User: The target is the ribonuclease P protein component from Campylobacter majalis.

Target sequence: MGFESLKDSKEFSLVYKEAKKWHSDVCVLFYKPSQENKIAVVASKKVGKAVVRNKSKRLLKSAFVSIARDGLVSQGTYVMIAKGGLDNFSFVNILKSLKWSMKKLGCLR

Starting minibinder: NKEKEKKIKELKELLNLLIEIFIEIVEDFAEQAKETNSKKEKKKLYESIDAVTAVFTEPMEDLIKKIEKLQQ

Here is the predicted structure of the unmutated complex.
Amino acid sequence: MGFESLKDSKEFSLVYKEAKKWHSDVCVLFYKPSQENKIAVVASKKVGKAVVRNKSKRLLKSAFVSIARDGLVSQGTYVMIAKGGLDNFSFVNILKSLKWSMKKLGCLR
Amino acid sequence: NKEKEKKIKELKELLNLLIEIFIEIVEDFAEQAKETNSKKEKKKLYESIDAVTAVFTEPMEDLIKKIEKLQQ
């Protein structure tokens, strides 16, 4: 299952307004059902400097892609707000936390 | 001029929308934090509020600056 990057600011606003959301150790996950599959990971300056922010985004995006490849994820738009300290988590633990959040939102079987 | 005024109106509408969304998310997490007896869960909720606040503050500040520049 393939996901396109979400880049439009108005689409971000619609997701934040209409999405279901869940908090976890690694991110705040927003999910809005849609006929298109889109993903974004957002990391503010509170997460760290640019190198840390980019690594955090890659870790979360890689975890999501792995879950989507191995499982049944719902169609729609996913936005993840990264929390600080992701580089202190093992990838396995990032996967577990993200899977839990997706199950809580009903978007992973 | 009319184009400038239309742009200012669009930016203000977007800013108000972001503020409204931000408040709703924060109030939802804060209410959940009041209702849970778990110190670990409260901590996760307040950390989530901090993360959302940081993400929303940046575009809101950018919008405010754009509006101010156009009004000069």

All structures and binding effects here are computed predictions, not measurements.

Tell me whether the binder mutations F29E, E41Q and E47D improve or weaken binding.

Expert: Predicted binding is far weaker, with no reliable placement of the binder. Originally, F29 in helix 1 packs against target K21, H23 and V28, while in helix 2, E41 hydrogen-bonds to target H23 and E47 grazes target K83. Replacing a packed ring with a charge is a plausible cause.

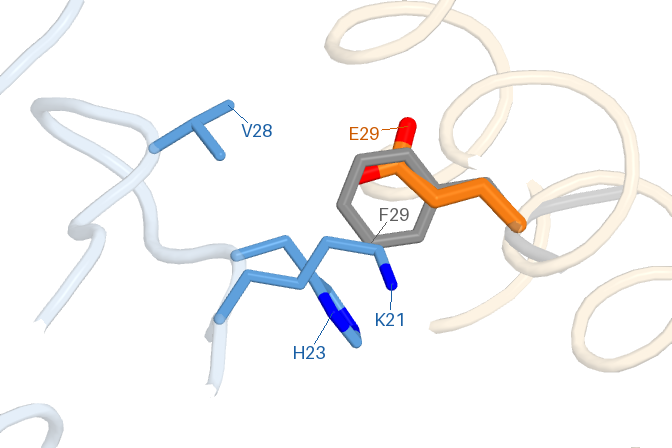
F29E overlaid on the earlier pose near target K21, H23 and V28, with old side chain gray, new orange and target residues blue. The close-ups each come from a single predicted structure, whose polar contacts are dashed; the text counts only contacts that most of the models share.

User: Is the L17Q, L45D, A54S variant a poorer binder than the parent sequence?

Expert: Yes, it is predicted to be far poorer. Q17 loses a faint target contact, and S54 keeps alanine's packing on target K46. D45 trades leucine's packing on target H23 for a hydrogen bond, which may not repay the lost nonpolar contact.

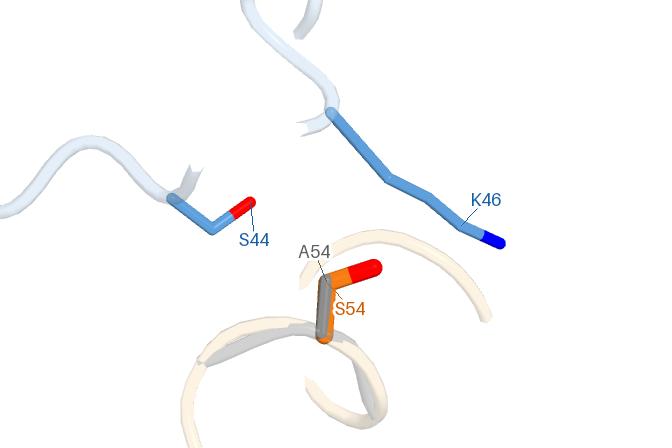
A54S beside target S44 and K46.

User: Is F29M with E41D and E58P an upgrade?

Expert: No, a predicted downgrade. M29 keeps target H23 and V28 but loses K21. The shorter D41 no longer reaches target H23, and P58 gives up a hydrogen bond to the target's K45 backbone. Proline may also distort helix 2.

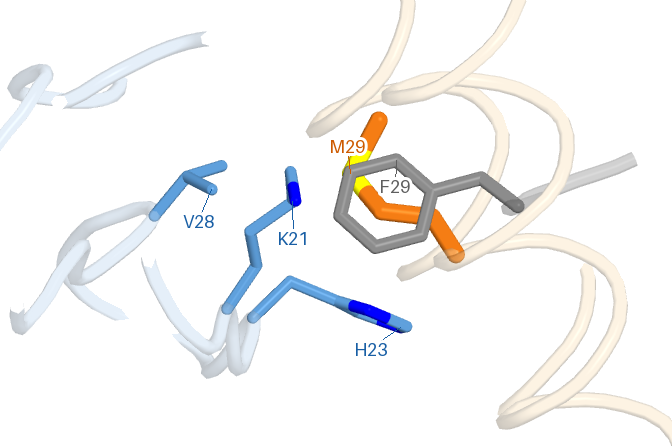
F29M beside target K21, H23 and V28.

User: Does L18F with K44S bind better or worse?

Expert: Far better, in the prediction, so this becomes the parent sequence. L18 only grazes target S13, whereas the larger F18 packs against S9, S13 and Y16 on a target helix. S44 gives up packing on target D25 but adds a second hydrogen bond to target K83, and removes a positive charge near that lysine. Either mutation could drive the gain.

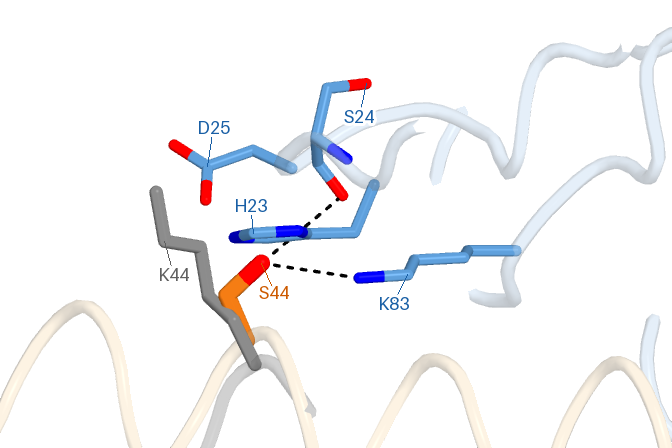
K44S beside target H23, S24, D25 and K83.

User: Is the L14N, F18Q, S48D variant a poorer binder?

Expert: Yes, far poorer in the model. N14 loses packing on target K10, and Q18 replaces the ring's packing with a hydrogen bond to target S13. D48 turns a hydrogen bond with target K83 into a salt bridge, but binder S44 loses its bonds there. The new polar contacts apparently cannot cover these losses.

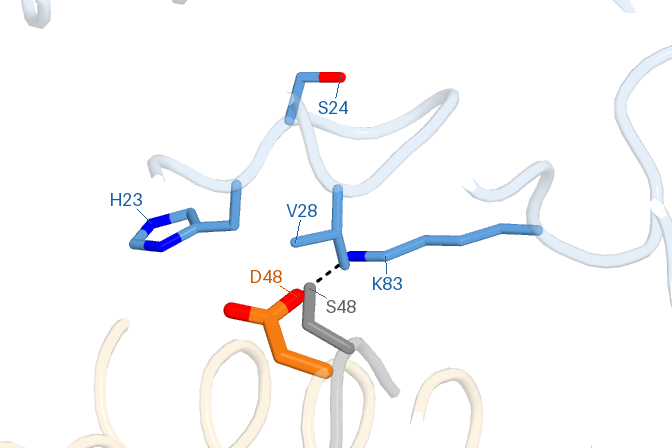
S48D beside target H23, S24, V28 and K83.

User: Is E24A with E47D an upgrade?

Expert: No, a computed downgrade. D47 sits more closely against target K83, but A24 cannot keep the salt bridge to target K17, and binder F18 slips off target Y16. Those losses may outweigh the gain.

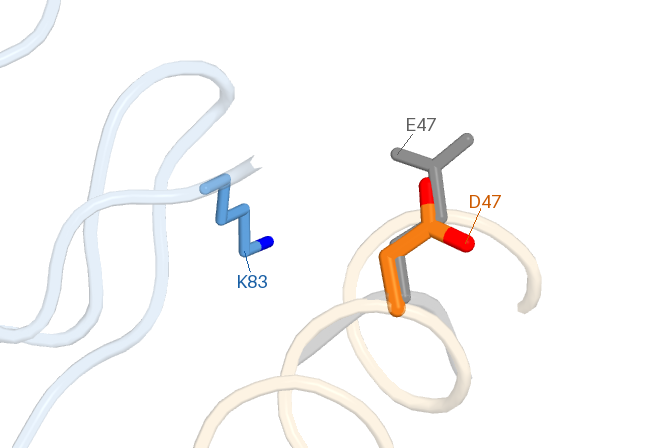
E47D beside target K83.

User: Tell me whether L14F with Q32L helps or hurts.

Expert: It is predicted to hurt greatly, leaving no dependable pose. In the parent sequence, L14 packs on target K10 and Q32 brushes target W22 and H23. A ring at 14 may be too bulky, but there are no new contacts to check.

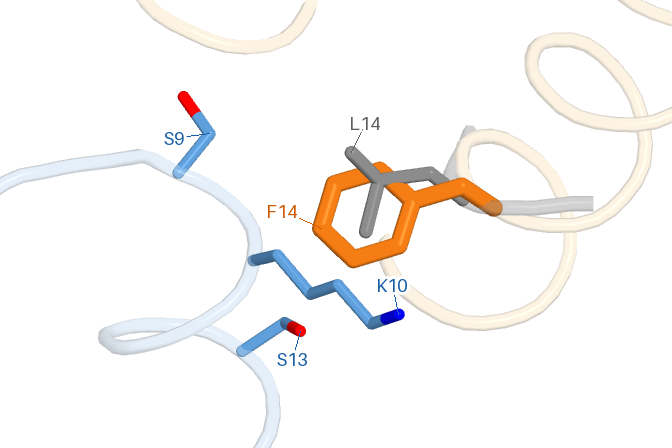
L14F overlaid on the earlier pose near target S9, K10 and S13.

User: Is the V52I, V55F variant a poorer binder?

Expert: Yes, predicted binding is far poorer. Both larger side chains keep their contacts and add one: I52 reaches target F30 as well as V28, and F55 reaches target Y16 as well as V42 and I81. Binder F18 loses target S9, so the extra bulk may shift an already snug fit.

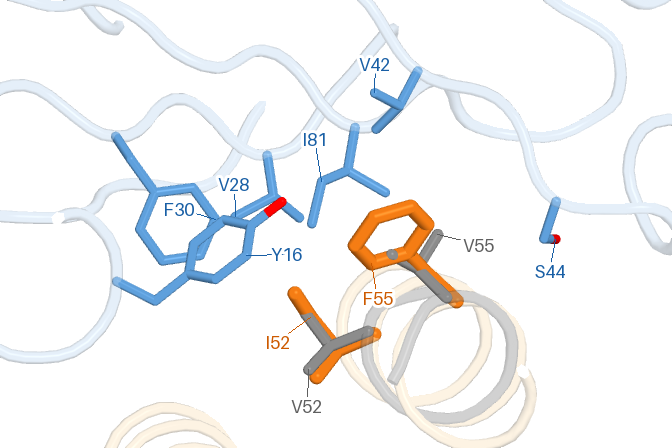
V55F and V52I among target Y16, V28, F30, V42, S44 and I81.

User: Is F29M with Q32V and A54G an upgrade?

Expert: No, a large predicted downgrade, with no trustworthy pose. The mutations alter F29's packing on target K21 and V28, Q32's light touch on target W22 and H23, and A54's contact with target K46. Both M29 variants fare badly, though neither isolates it.

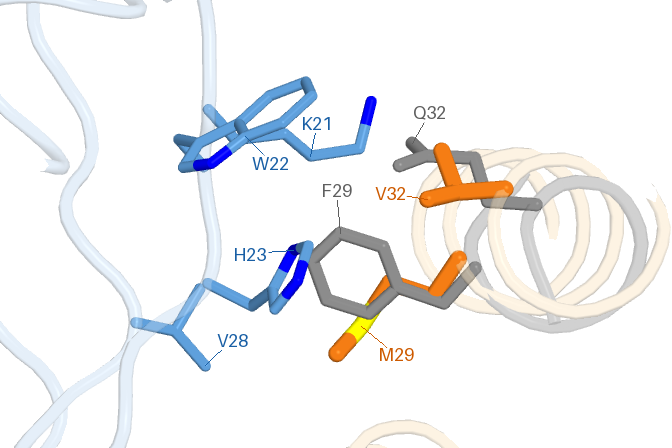
F29M and Q32V overlaid on the earlier pose near target K21, W22, H23 and V28.

User: Do I21T, E47D and P59H leave binding better or worse?

Expert: Better, as modelled, and all three enter the parent sequence. P59 only skims target S9, while H59 packs against target F12 and Y16 and hydrogen-bonds to Y16. Histidine's polar ring suits that aromatic patch, and removing proline may steady helix 2. T21 keeps target Y16 and K17 but loses S13, and D47 again settles against target K83. H59 is the likeliest contributor, though it is not tested alone.

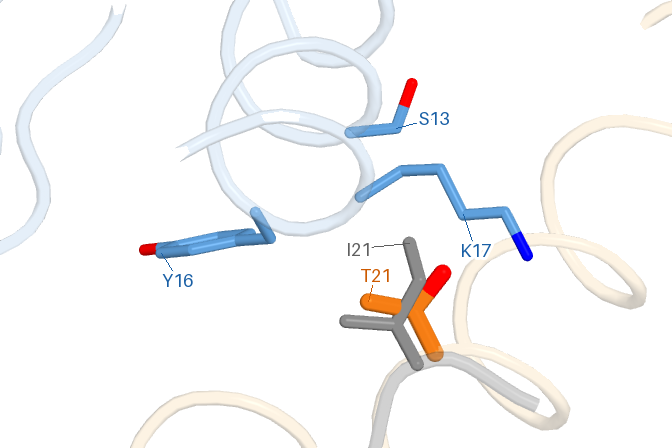
I21T beside target S13, Y16 and K17.

User: Is the F18L, E24P variant a poorer binder?

Expert: No, it is predicted to be equivalent, and the parent sequence stays. L18 keeps target S13 and Y16 but loses S9, which binder K66 now hydrogen-bonds. P24 drops the salt bridge to target K17, so that bridge looks dispensable here.

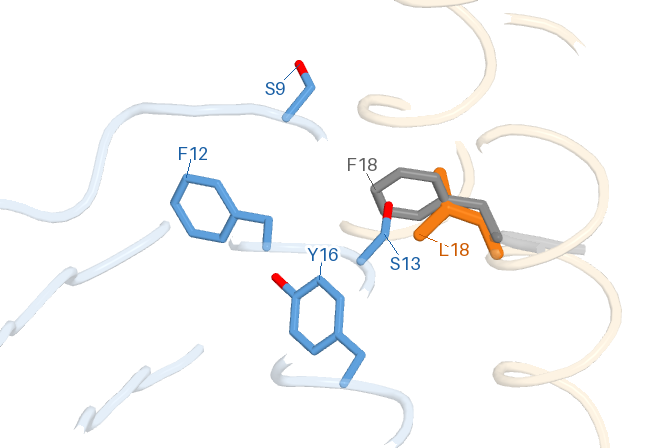
F18L beside target S9, F12, S13 and Y16.

User: Is F18L with E41G and S48T an upgrade?

Expert: No, more of a predicted sidegrade, and it is not kept. L18 now only brushes target S13 and Y16, and G41 leaves target H23. T48 keeps the hydrogen bond to target K83 and adds packing on H23, perhaps compensating.

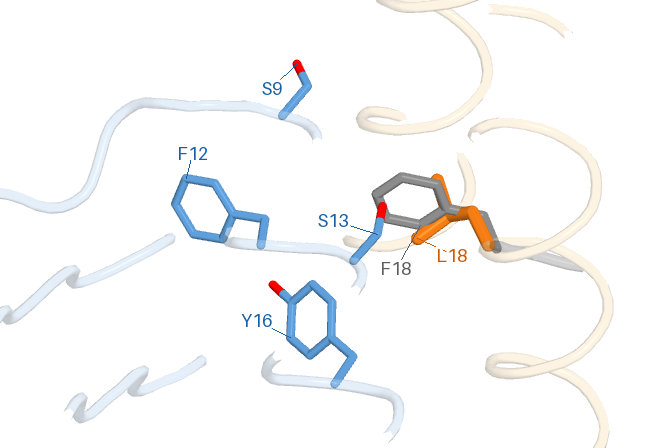
F18L near target S9, F12, S13 and Y16.

User: Tell me whether F18G with L45S binds better or worse.

Expert: Far worse, by prediction. G18 loses all the ring's contacts, S45 scarcely reaches target H23, and binder H59 comes off target F12. New hydrogen bonds to target H23 seem a poor substitute for nonpolar packing.

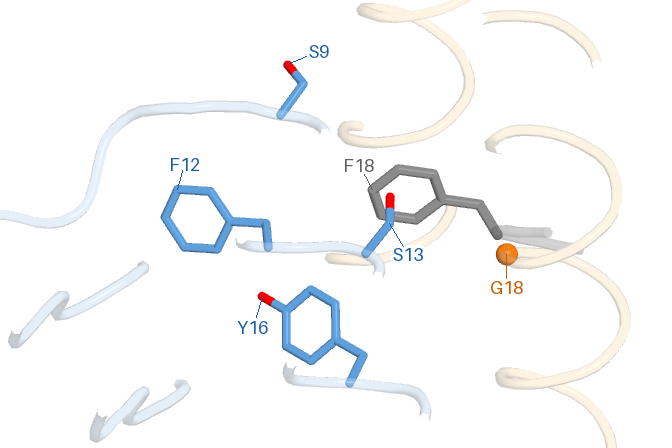
F18G beside target S9, F12, S13 and Y16.

User: Is the L17E, A54G variant a poorer binder?

Expert: No, it is a better predicted binder and becomes the parent sequence. E17 trades packing on target S13 and K17 for a hydrogen bond to S13, and its charge may suit this lysine-rich helix. G54 has little contact with target K46, but binder T53 now packs there and binder A51 meets target K83, so helix 2 may sit closer. The two effects cannot be separated.

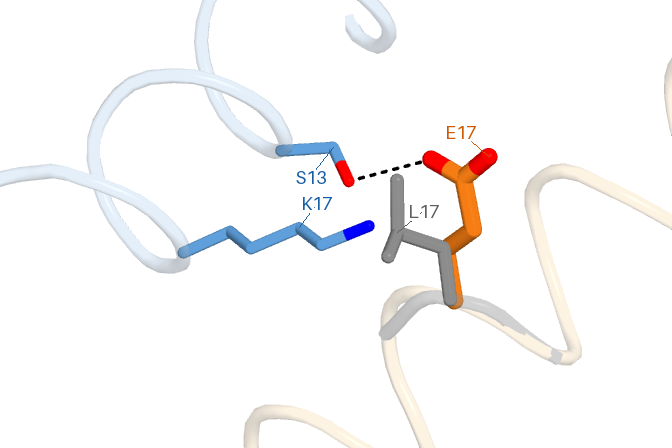
L17E beside target S13 and K17.

User: Is L45A with S48N an upgrade?

Expert: No, a large downgrade in the model. A45 loses target H23. N48 packs on target H23 and V28 and keeps the bond to K83, but binder S44 loses its hydrogen bonds to H23 and K83. As with D48, the larger side chain may displace S44.

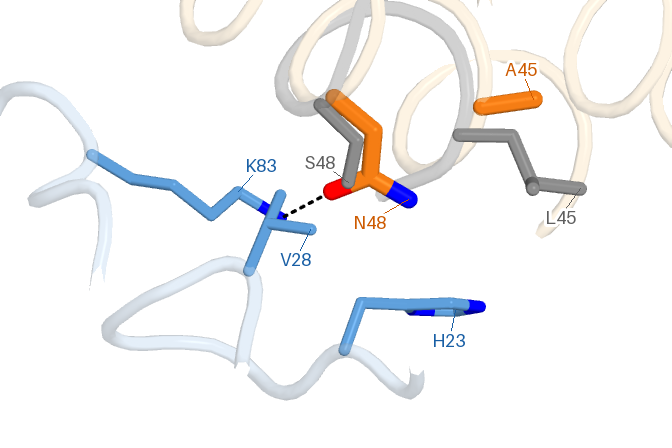
S48N and L45A beside target H23, V28 and K83.

User: Does F29L with D50E strengthen or weaken binding?

Expert: Neither; predicted binding is about equal, and the parent sequence stands. L29 keeps target H23 but loses K21 and V28, while E50 touches target K46 without the salt bridge. New hydrogen bonds from binder E41 and S48 to target H23 may compensate.

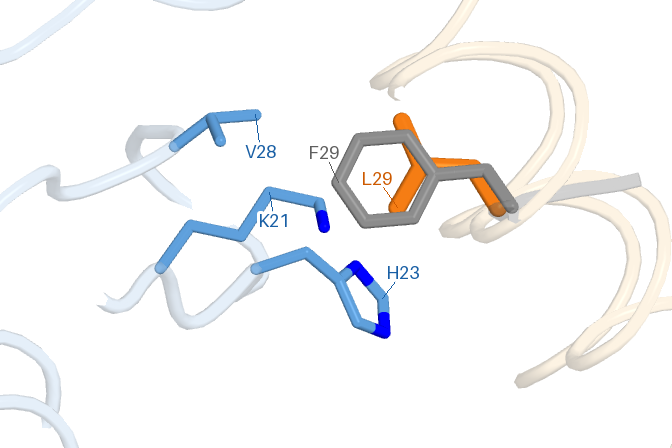
F29L beside target K21, H23 and V28.

User: Is the F18M, V55Y variant a poorer binder?

Expert: Yes, it is expected to be far poorer. M18 loses the ring's packing on target S9, F12, S13 and Y16. Y55 keeps target V42 and I81 and hydrogen-bonds to Y16, but, like F55, may crowd the site.

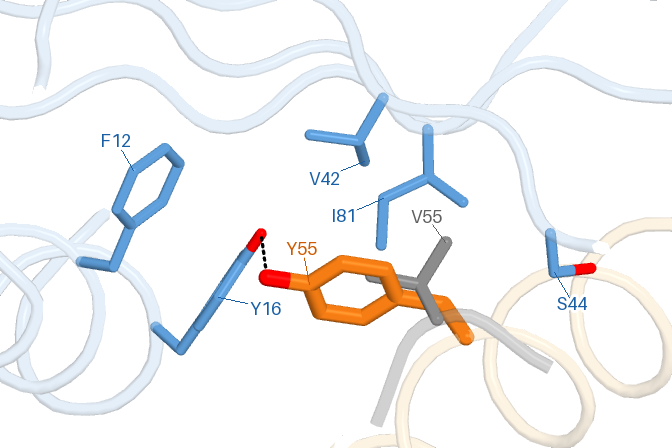
V55Y among target F12, Y16, V42, S44 and I81.

User: Which design is best overall, and what does this target want?

Expert: The best carries L17E, F18 in place of L18, I21T, K44S, E47D, A54G and P59H, and is predicted to bind far better than the start.

Final sequence: NKEKEKKIKELKELLNEFIETFIEIVEDFAEQAKETNSKKEKKSLYDSIDAVTGVFTEHMEDLIKKIEKLQQ

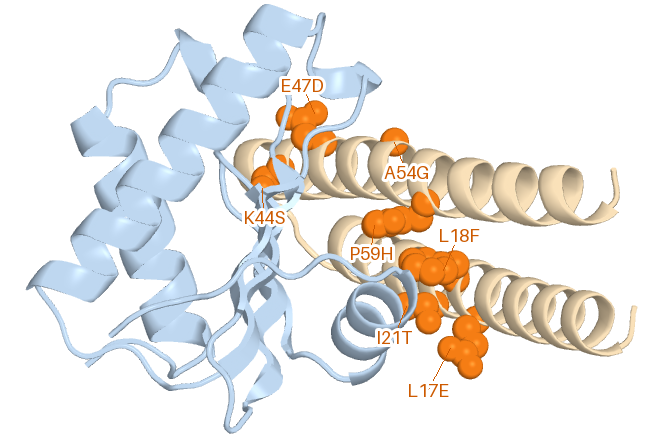
The final complex, with target pale blue, binder pale orange and mutated side chains as orange spheres.

The predictions favor covering the target helix from S9 to Y16 with binder L14, F18 and H59, with E17 bonding to target S13. Against the target's strands, they favor nonpolar binder I25, F29, L45 and a compact V55. Leucine appears tolerable at 18 or 29. In helix 2, they favor small hydroxyl side chains at 44 and 48 facing target K83, while the acidic binder residues D28, D47 and D50 meet target K21, K83 and K46.

Because mutations come in groups, these preferences are inferences. The predictions argue against rings at 55, polar or tiny residues at 18 and 45, aspartate or asparagine at 48, and trading nonpolar packing for hydrogen bonds at those sites.